Engineer: The target is a carbon-nitrogen hydrolase family protein from Phascolarctobacterium. Its site runs along exposed strands and the neighbouring helices and loops.

Target sequence: MKVALCHLELSNGPEQKNIELLEKAVRIAAEKGANWVITPETAVQGYYFYKLEPETKVDKQPSSKLSFLLSLVKDYGLFLFLGCGEYDSELNCNFNSCIVFEPSGEICGRHRKIISHGIGAEAWARTADVLKPIDCLNIKVGVLVCADAWYSEHAKKMQKKGAQIIIDIAAWRGLQRKFVAIR

The starting design, a 70-residue minibinder: SDVLILTPPSLRSSDRRYSPRERRHARALLRLARAARAARRRSGEPSRPLIIILVQAGSGDEIVEYDLDV

In silico complex, binder last:
């Protein structure tokens, strides 16, 4: 199985700039044979979108803004792990999520960030309390968002529930970093 | 190795180019890897490694691909 780690330089708005970057990234990754494409935290909005524009509305997902991106997911037959803020109309609140789209283009699972920094940049989102692996075909994946991984009990709980892979998506931006595989 | 970590940052992040938050995050991933290794040794888990993947924003667009045996 081939996985693509998309370490992108995201804007904090407009969302269309990031969505176009995501469409390009998915195409490049798929053309190199990726089965899974993984984005940073808040890849659609950018991490600081609320701090810069506090009046920004967060869409319910899937949004029509993602229609072309999701057509690429379907056409290439891949999984997309998308960092994206989402509105929950039943709870009338927002979450900082990783939304998992399966090859059909449908949502097969999500993880909602459970640890917040308590800083104004994340004030747009409520924290969740659910730690449940997502089934990506016959592979159980423990998905976490940024600071969720700081507490080893979160990954331990995912592992006890059968997770074979732990994914953490973050908005951290390093200066002049090399990417490494650690064995 | 019974744990595979795929990450953009160096886990030896004493580099001042990294923010305190970035360094804290890297150390947390190291603690997670150590805890996962210890739990696997105690339980006699399957031969397949636990895979830990970090994806984060970059200072430029970089797409890195890995072949995983799962």
């Amino acid at each position: 199985m081939k996985v693509a780690l998309c370490h992108l330089e995201l804007s904090n708005g407009p969302e269309q700039k990031n969505i176009e970057l995501l469409e390009k990234a998915v195409r490049i990754a798929a053309e190199k044979g990726a089965n899974w494409v993984i984005t940073p935290e808040t890849a659609v909005q950018g991490y600081y979108f609320y701090k810069l524009e506090p009046e920004t509305k967060v869409d319910k997902q899937p949004s029509s803004k993602l229609s072309f991106l999701l057509s690429l997911v379907k056409d290439y037959g891949l999984f997309l792990f998308l960092g994206c803020g989402e509105y929950d109309s039943e709870l009338n609140c927002n979450f900082n999520s990783c939304i998992v789209f399966e090859p059909s283009g449908e949502i097969c699972g999500r993880h909602r960030k459970i640890i917040s920094h308590g800083i104004g940049a994340e004030a747009w989102a409520r924290t969740a309390d659910v730690l449940k692996p997502i089934d990506c075909l016959n592979i159980k994946v423990g998905v976490l968002v940024c600071a969720d991984a700081w507490y080893s009990e979160h990954a331990k709980k995912m592992q006890k529930k059968g997770a074979q892979i732990i994914i953490d998506i973050a908005a951290w931006r390093g200066l002049q970093r090399k990417f490494v595989a650690i064995r | 190795s019974d744990v595979l970590i795929l990450t953009p940052p160096s886990l030896r992040s004493s580099d001042r180019r990294y923010s305190p938050r970035e360094r804290r995050h890297a150390r947390a991933l190291l603690r997670l890897a150590r805890a996962a290794r210890a739990a696997r040794r105690r339980s006699g888990e399957p031969s397949r490694p636990l895979i830990i993947i970090l994806v984060q924003a970059g200072s430029g667009d970089e797409i890195v691909e890995y072949d995983l045996d799962v």

Analyst: Two binder strands pair with the target's strands, while a helix lies against target Trp150. Every structure and outcome here is a computed prediction, untested by experiment.

Engineer: Binder Leu68 touches target Met1 and Val3. Is Leu68Phe predicted to bind less well than the start, our incumbent?

Analyst: Yes, less well. The ring keeps both neighbours and reaches target Ile165, so the contacts don't explain the loss.

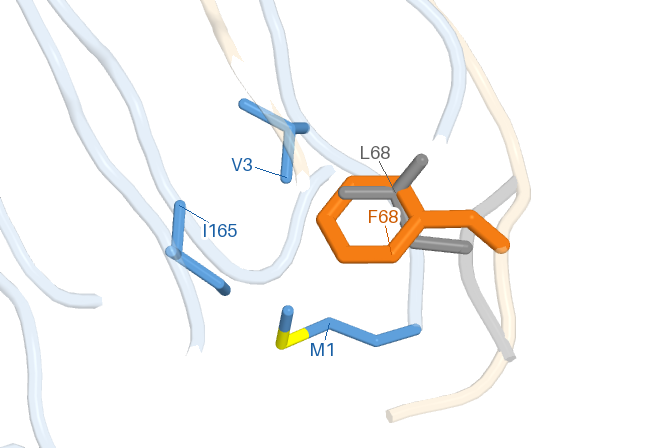
Leu68Phe by target Met1, Val3 and Ile165, with the old side chain gray, the new one orange and target residues blue. Each close-up shows one of several predicted models, with close polar atoms joined by dashes; only those that persist from model to model count as bonds in the text.

Engineer: Binder Glu22 touches target Trp172, hydrogen-bonds to Arg173's backbone and forms a salt bridge with Arg177. Does Glu22Met leave affinity intact?

Analyst: Yes, predicted affinity holds, and the incumbent stays. Methionine loses the polar links but lies against target Trp172 and Gly174, which may compensate.

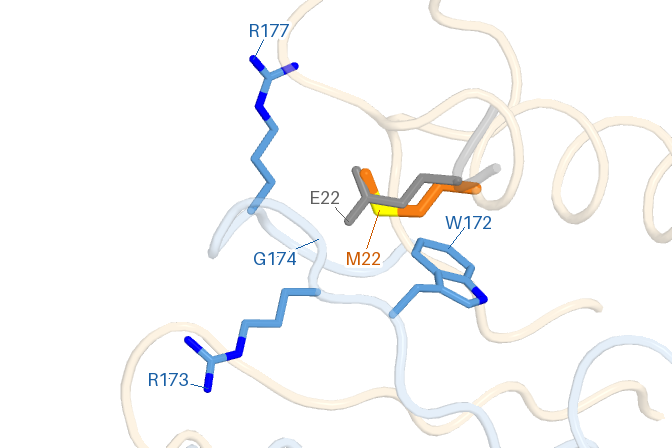
Glu22Met by target Trp172, Arg173, Gly174 and Arg177.

Engineer: Binder Glu65 rests against target Lys2, Ala4 and Lys32. Does Glu65Ile weaken or strengthen binding?

Analyst: Neither; predicted binding is steady. Isoleucine keeps those neighbours, so the charge seems dispensable.

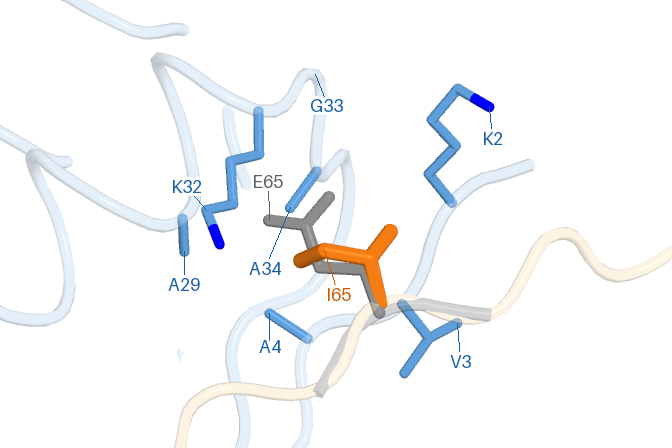
Glu65Ile by target Lys2, Ala4 and Lys32.

Engineer: Binder Arg17 grazes target Leu175; binder Tyr66 pairs with Val3's backbone and touches Leu5 and Ala181. Arg17Val with Tyr66Trp: keep, cut or indifferent?

Analyst: Indifferent; modelled binding is flat, so neither is adopted. Valine makes no lasting contact. Tryptophan loses target Ala181 but retains Leu5 and the pairing, apparently enough.

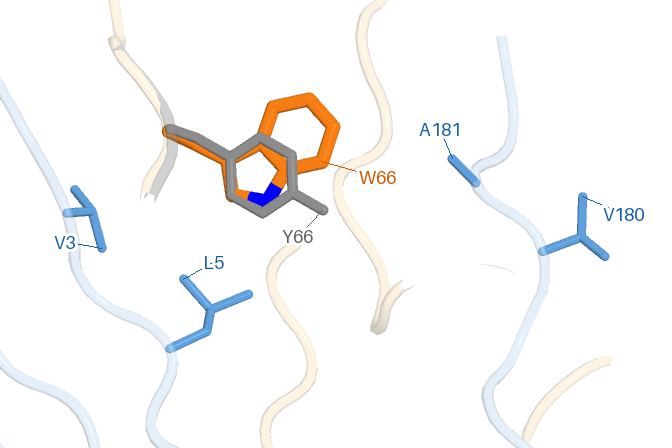
Tyr66Trp by target Val3, Leu5 and Ala181.

Engineer: Binder Ile63 sits against target Cys6, Ala25 and Ile28. How does Ile63Met, together with Arg17Val, alter recognition?

Analyst: Predicted recognition worsens, although methionine adds target Ala4 and Ala29. Arg17Val, again out of contact, was tolerated in the previous pair, so suspicion falls on methionine. Perhaps this spot prefers a branched, strand-favoring side chain.

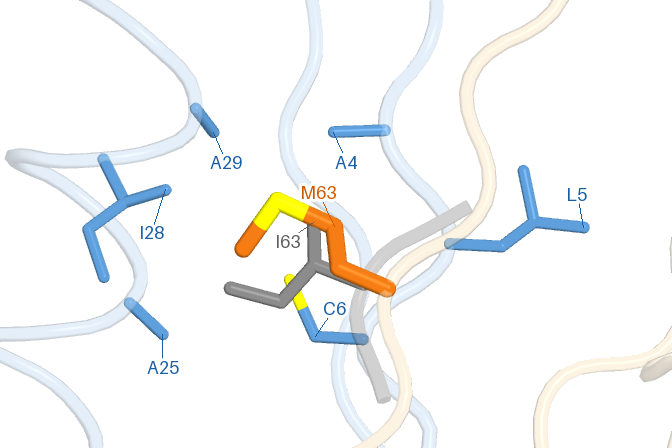
Ile63Met by target Ala4, Cys6, Ala25, Ile28 and Ala29.

Engineer: Binder Ser1 touches target Arg183, and binder Tyr18 touches Arg177. Is the binder improved by Ser1Asp with Tyr18Phe?

Analyst: It appears not; the prediction hardly moves. Aspartate only skims target Arg183, and phenylalanine Leu175, suggesting the original contacts contribute little.

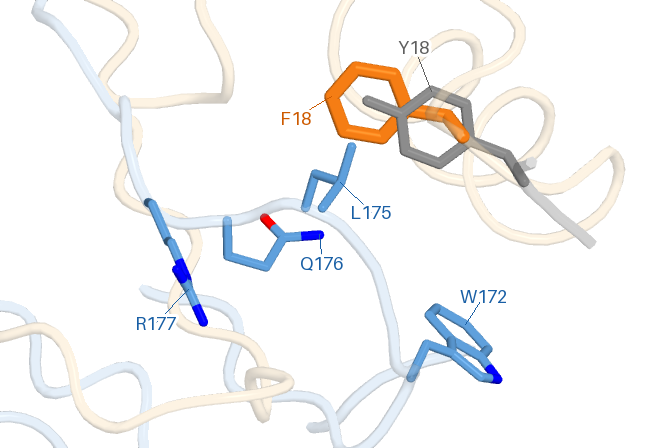
Tyr18Phe by target Leu175 and Arg177.

Engineer: Binder Ala39 has no lasting target contact, and binder Leu50 touches target Gln164. Does Ala39Leu with Leu50Phe bind less well than the incumbent?

Analyst: No, it is predicted to bind better and becomes the incumbent. Leucine reaches target Gln159, while phenylalanine spans Gln159, Gln164 and Ile166. The larger side chains probably bury more surface, though neither can be credited alone.

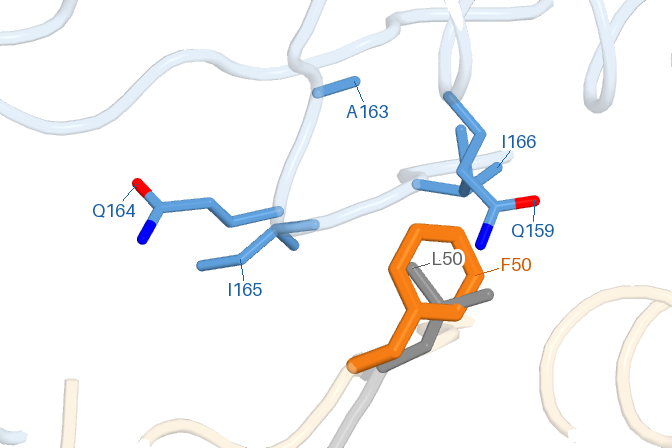
Leu50Phe by target Gln159, Gln164 and Ile166.

Engineer: Back to binder Ile63, beside target Cys6, Ala25 and Ile28. Does Ile63Lys leave affinity intact?

Analyst: No, predicted affinity drops sharply. Lysine keeps those neighbours, likely forcing a charge into a nonpolar patch. Nearby, binder Asp61 loses its hold on target Leu8, Glu9 and Leu21.

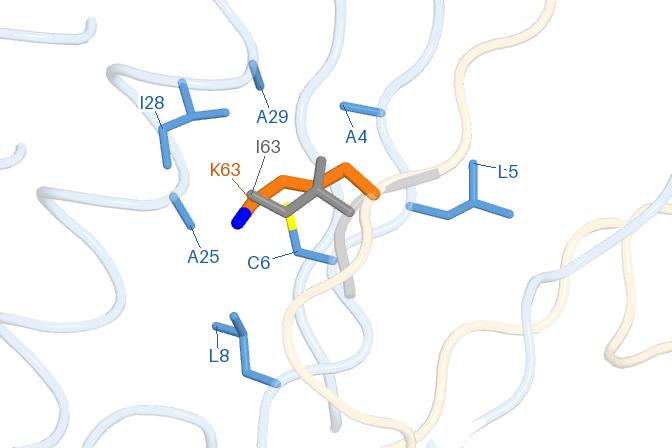
Ile63Lys by target Cys6, Ala25 and Ile28.

Engineer: Binder Leu6 touches target Ala181; binder Arg17 now touches Leu175, near the like-charged Arg177. Does Leu6Tyr with Arg17Gln weaken or strengthen binding?

Analyst: Neither, in the prediction, so the incumbent stands. Tyrosine just brushes target Leu5, and glutamine has no stable partner. Both positions may be peripheral, or relieved repulsion may offset lost contact.

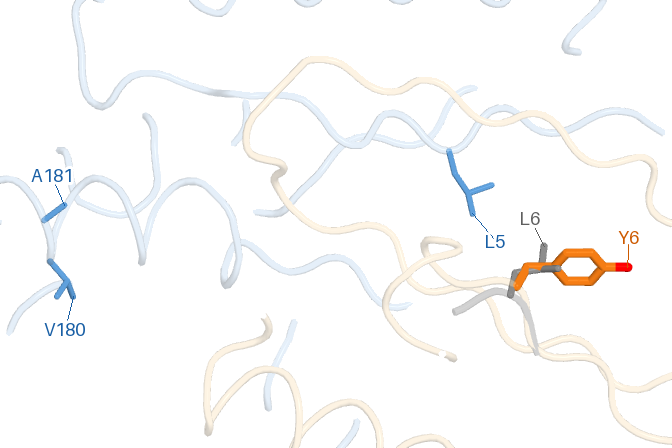
Leu6Tyr by target Leu5 and Ala181.

Engineer: Binder Ala28 touches target Trp150, and binder Phe50 meets Gln159, Gln164 and Ile166. What's your call on Ala28Ser with Phe50Tyr?

Analyst: Cut; computed binding worsens. Serine still touches target Trp150, but tyrosine loses Gln164, and binder Leu39 leaves Gln159. Either added hydroxyl could be costly to bury.

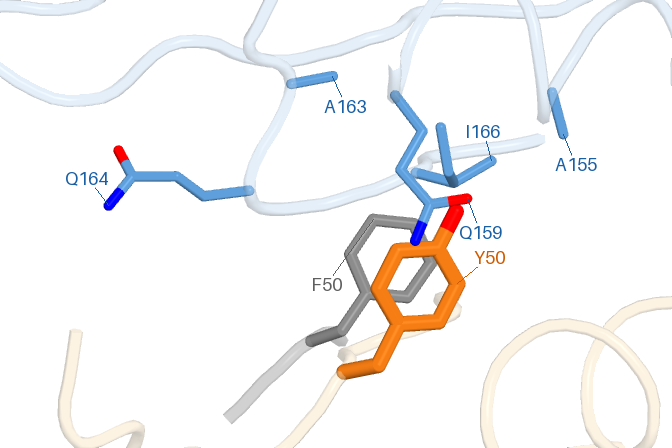
Phe50Tyr by target Gln159, Gln164 and Ile166.

Engineer: Binder Arg21 touches target His117 and Trp150, near the positive Lys113. Binder Gly58 pairs with target Leu8's backbone. How do Arg21Phe and Gly58Ala alter recognition?

Analyst: Predicted recognition improves, making this the incumbent. Phenylalanine keeps both contacts without the like charge, and alanine keeps the pairing while adding target His7. Less repulsion, a snugger loop or both could be responsible.

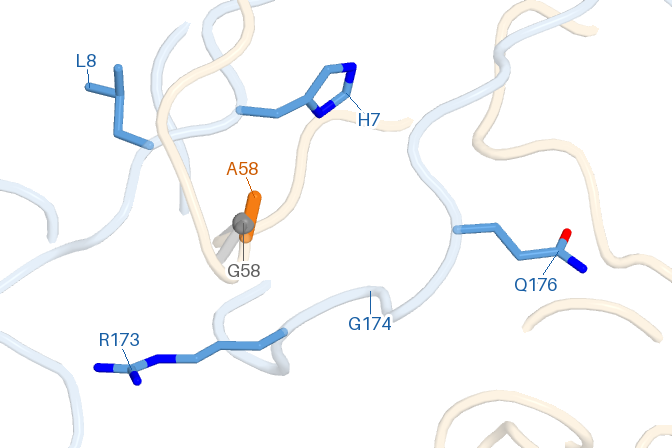
Gly58Ala by target His7 and Leu8.

Engineer: Binder Val55 nestles among target Leu5, Cys6, His7, Ile38, Thr39 and Pro40, pairing with the backbone of Asp168 and Ala170. Does Val55Leu improve the binder?

Analyst: It appears not; modelled binding worsens. Leucine keeps the pairing but loses target His7, and binder Ile53 loses target Ile38 and Ile165. The pocket seems sized for valine.

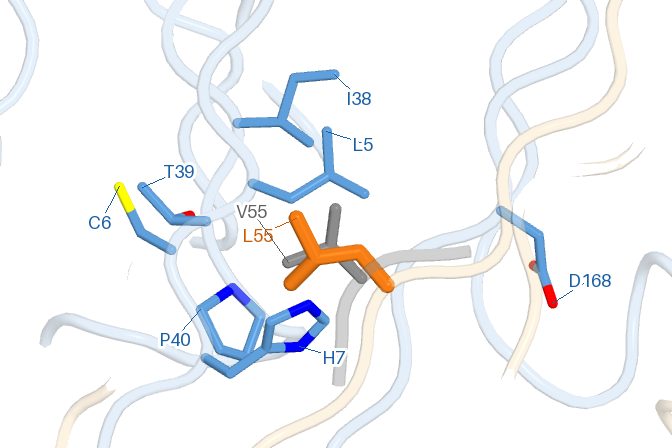
Val55Leu by target Leu5, His7, Ile38 and Pro40.

Engineer: Binder Ile51 pairs with target Gln164 and Ile166 and touches Ile165; binder Leu54 touches Asp168. Does Ile51Glu with Leu54Gln bind less well?

Analyst: Yes, far less well in the prediction. Glutamate gains a salt bridge to target Arg183, and glutamine reaches Trp172. But the backbone bond to target Gln164 goes, as does the one between binder Ile5 and target Ile182. Polar side chains here probably disturb the shared sheet, though the blame can't be divided.

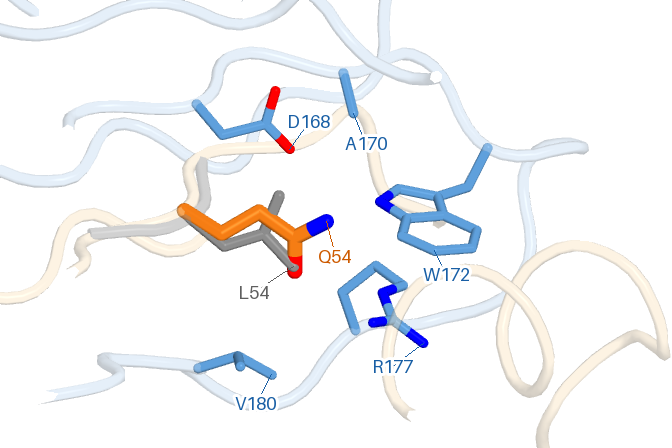
Leu54Gln by target Asp168 and Trp172.

Engineer: Binder Leu32 touches target Ala155. Does Leu32Met leave affinity intact?

Analyst: Predicted affinity actually increases, and this becomes the incumbent. Methionine keeps target Ala155 and adds Ala149 and Ile166. Its longer, flexible chain plausibly fills a nonpolar recess better.

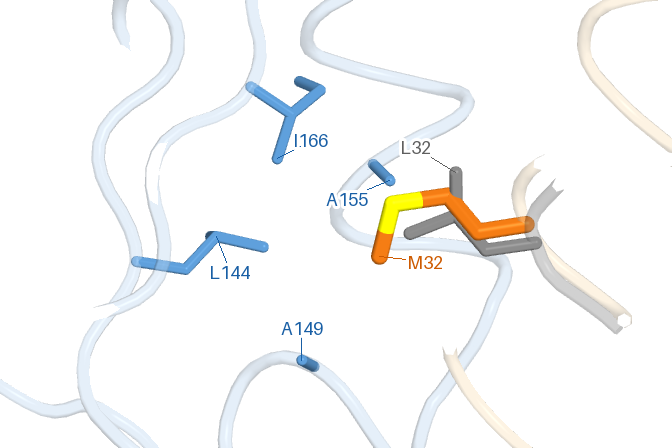
Leu32Met by target Ala149, Ala155 and Ile166.

Engineer: Binder Ser43 has no lasting target contact. Binder Ile53 touches target Leu5, Ile38, Ile165 and Ile167, pairing with Ile166 and Asp168. Does Ser43Arg with Ile53Leu weaken or strengthen binding?

Analyst: It weakens predicted binding. Arginine only grazes target Gln159, while leucine keeps the pairing but loses Ile38. A poorer core fit is plausible, but this design doesn't separate the edits.

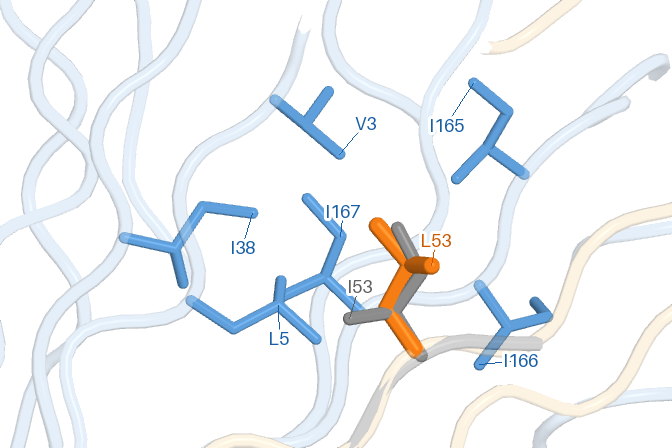
Ile53Leu by target Leu5, Ile38, Ile165 and Ile167.

Engineer: Binder His25 touches target Cys146 and Trp150 and hydrogen-bonds to Trp150 and Asp168. Binder Leu39 touches target Gln159 and Lys160. His25Ile with Leu39Ser: keep, cut or indifferent?

Analyst: Cut; predicted binding is much worse. Isoleucine touches only target Trp172, and serine trades leucine's packing for a hydrogen bond to Gln159. Losing histidine's bonds may leave target Asp168 short of a partner, though either edit could contribute.

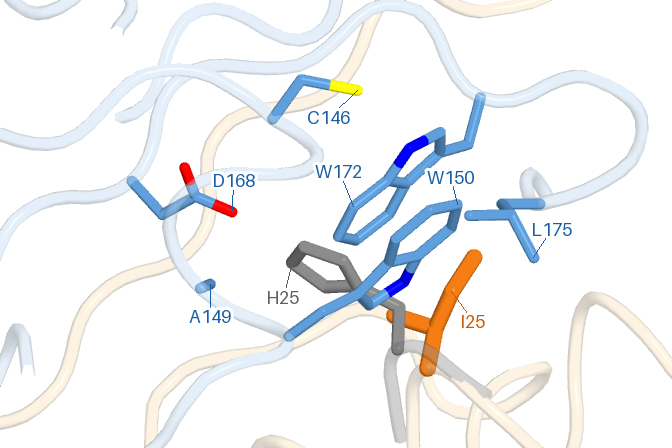
His25Ile by target Cys146, Trp150, Asp168 and Trp172.

Engineer: Binder Ser43 sits clear of the target, and binder Ser59 brushes target Glu9, Arg173 and Gln176. How does Ser43Arg with Ser59Arg alter recognition?

Analyst: Predicted recognition is unchanged, so the incumbent stays. Arg43 skims target Gln159 and Lys160, and Arg59 skims Glu9 and Gln176, probably too lightly to matter. That points toward Ile53Leu as the cause of the earlier loss.

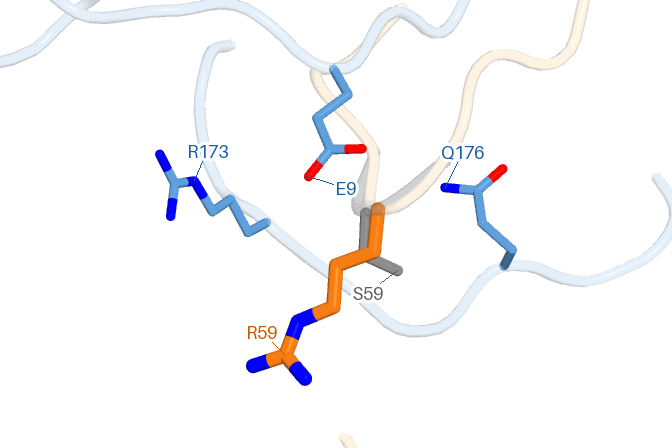
Ser59Arg by target Glu9, Arg173 and Gln176.

Engineer: Which design is best overall?

Analyst: The one carrying Arg21Phe, Leu32Met, Ala39Leu, Leu50Phe and Gly58Ala. It is predicted to bind far better than the start, with a confidently modelled interface.

Its sequence: SDVLILTPPSLRSSDRRYSPFERRHARALLRMARAARALRRRSGEPSRPFIIILVQAASGDEIVEYDLDV

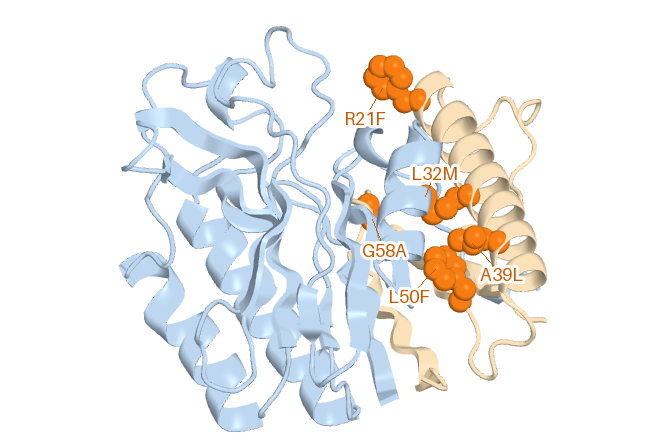
The final complex, with the target pale blue, the binder pale orange and side chains that differ from the start as orange spheres.

Engineer: So what does this target want from a binder?

Analyst: The predictions favor strands paired along target Met1 to His7 and Gln164 to Ala170, carrying branched nonpolar side chains: binder Ile51, Ile53, Val55 and Ile63. On the helix, they favor Met32 reaching target Ala149 and Ile166, and apparently His25 bonding to target Trp150 and Asp168. Binder Leu39 with Phe50 helps near target Gln159, as does the pairing of Phe21 by target Trp150 with Ala58 by target His7.

Binder positions 17, 22, 43, 59 and 65 look tolerant. The predictions argue against polar side chains in the strand core, lysine or probably methionine at binder position 63, and bulkier residues at 55 and 68, even where a larger side chain adds contacts.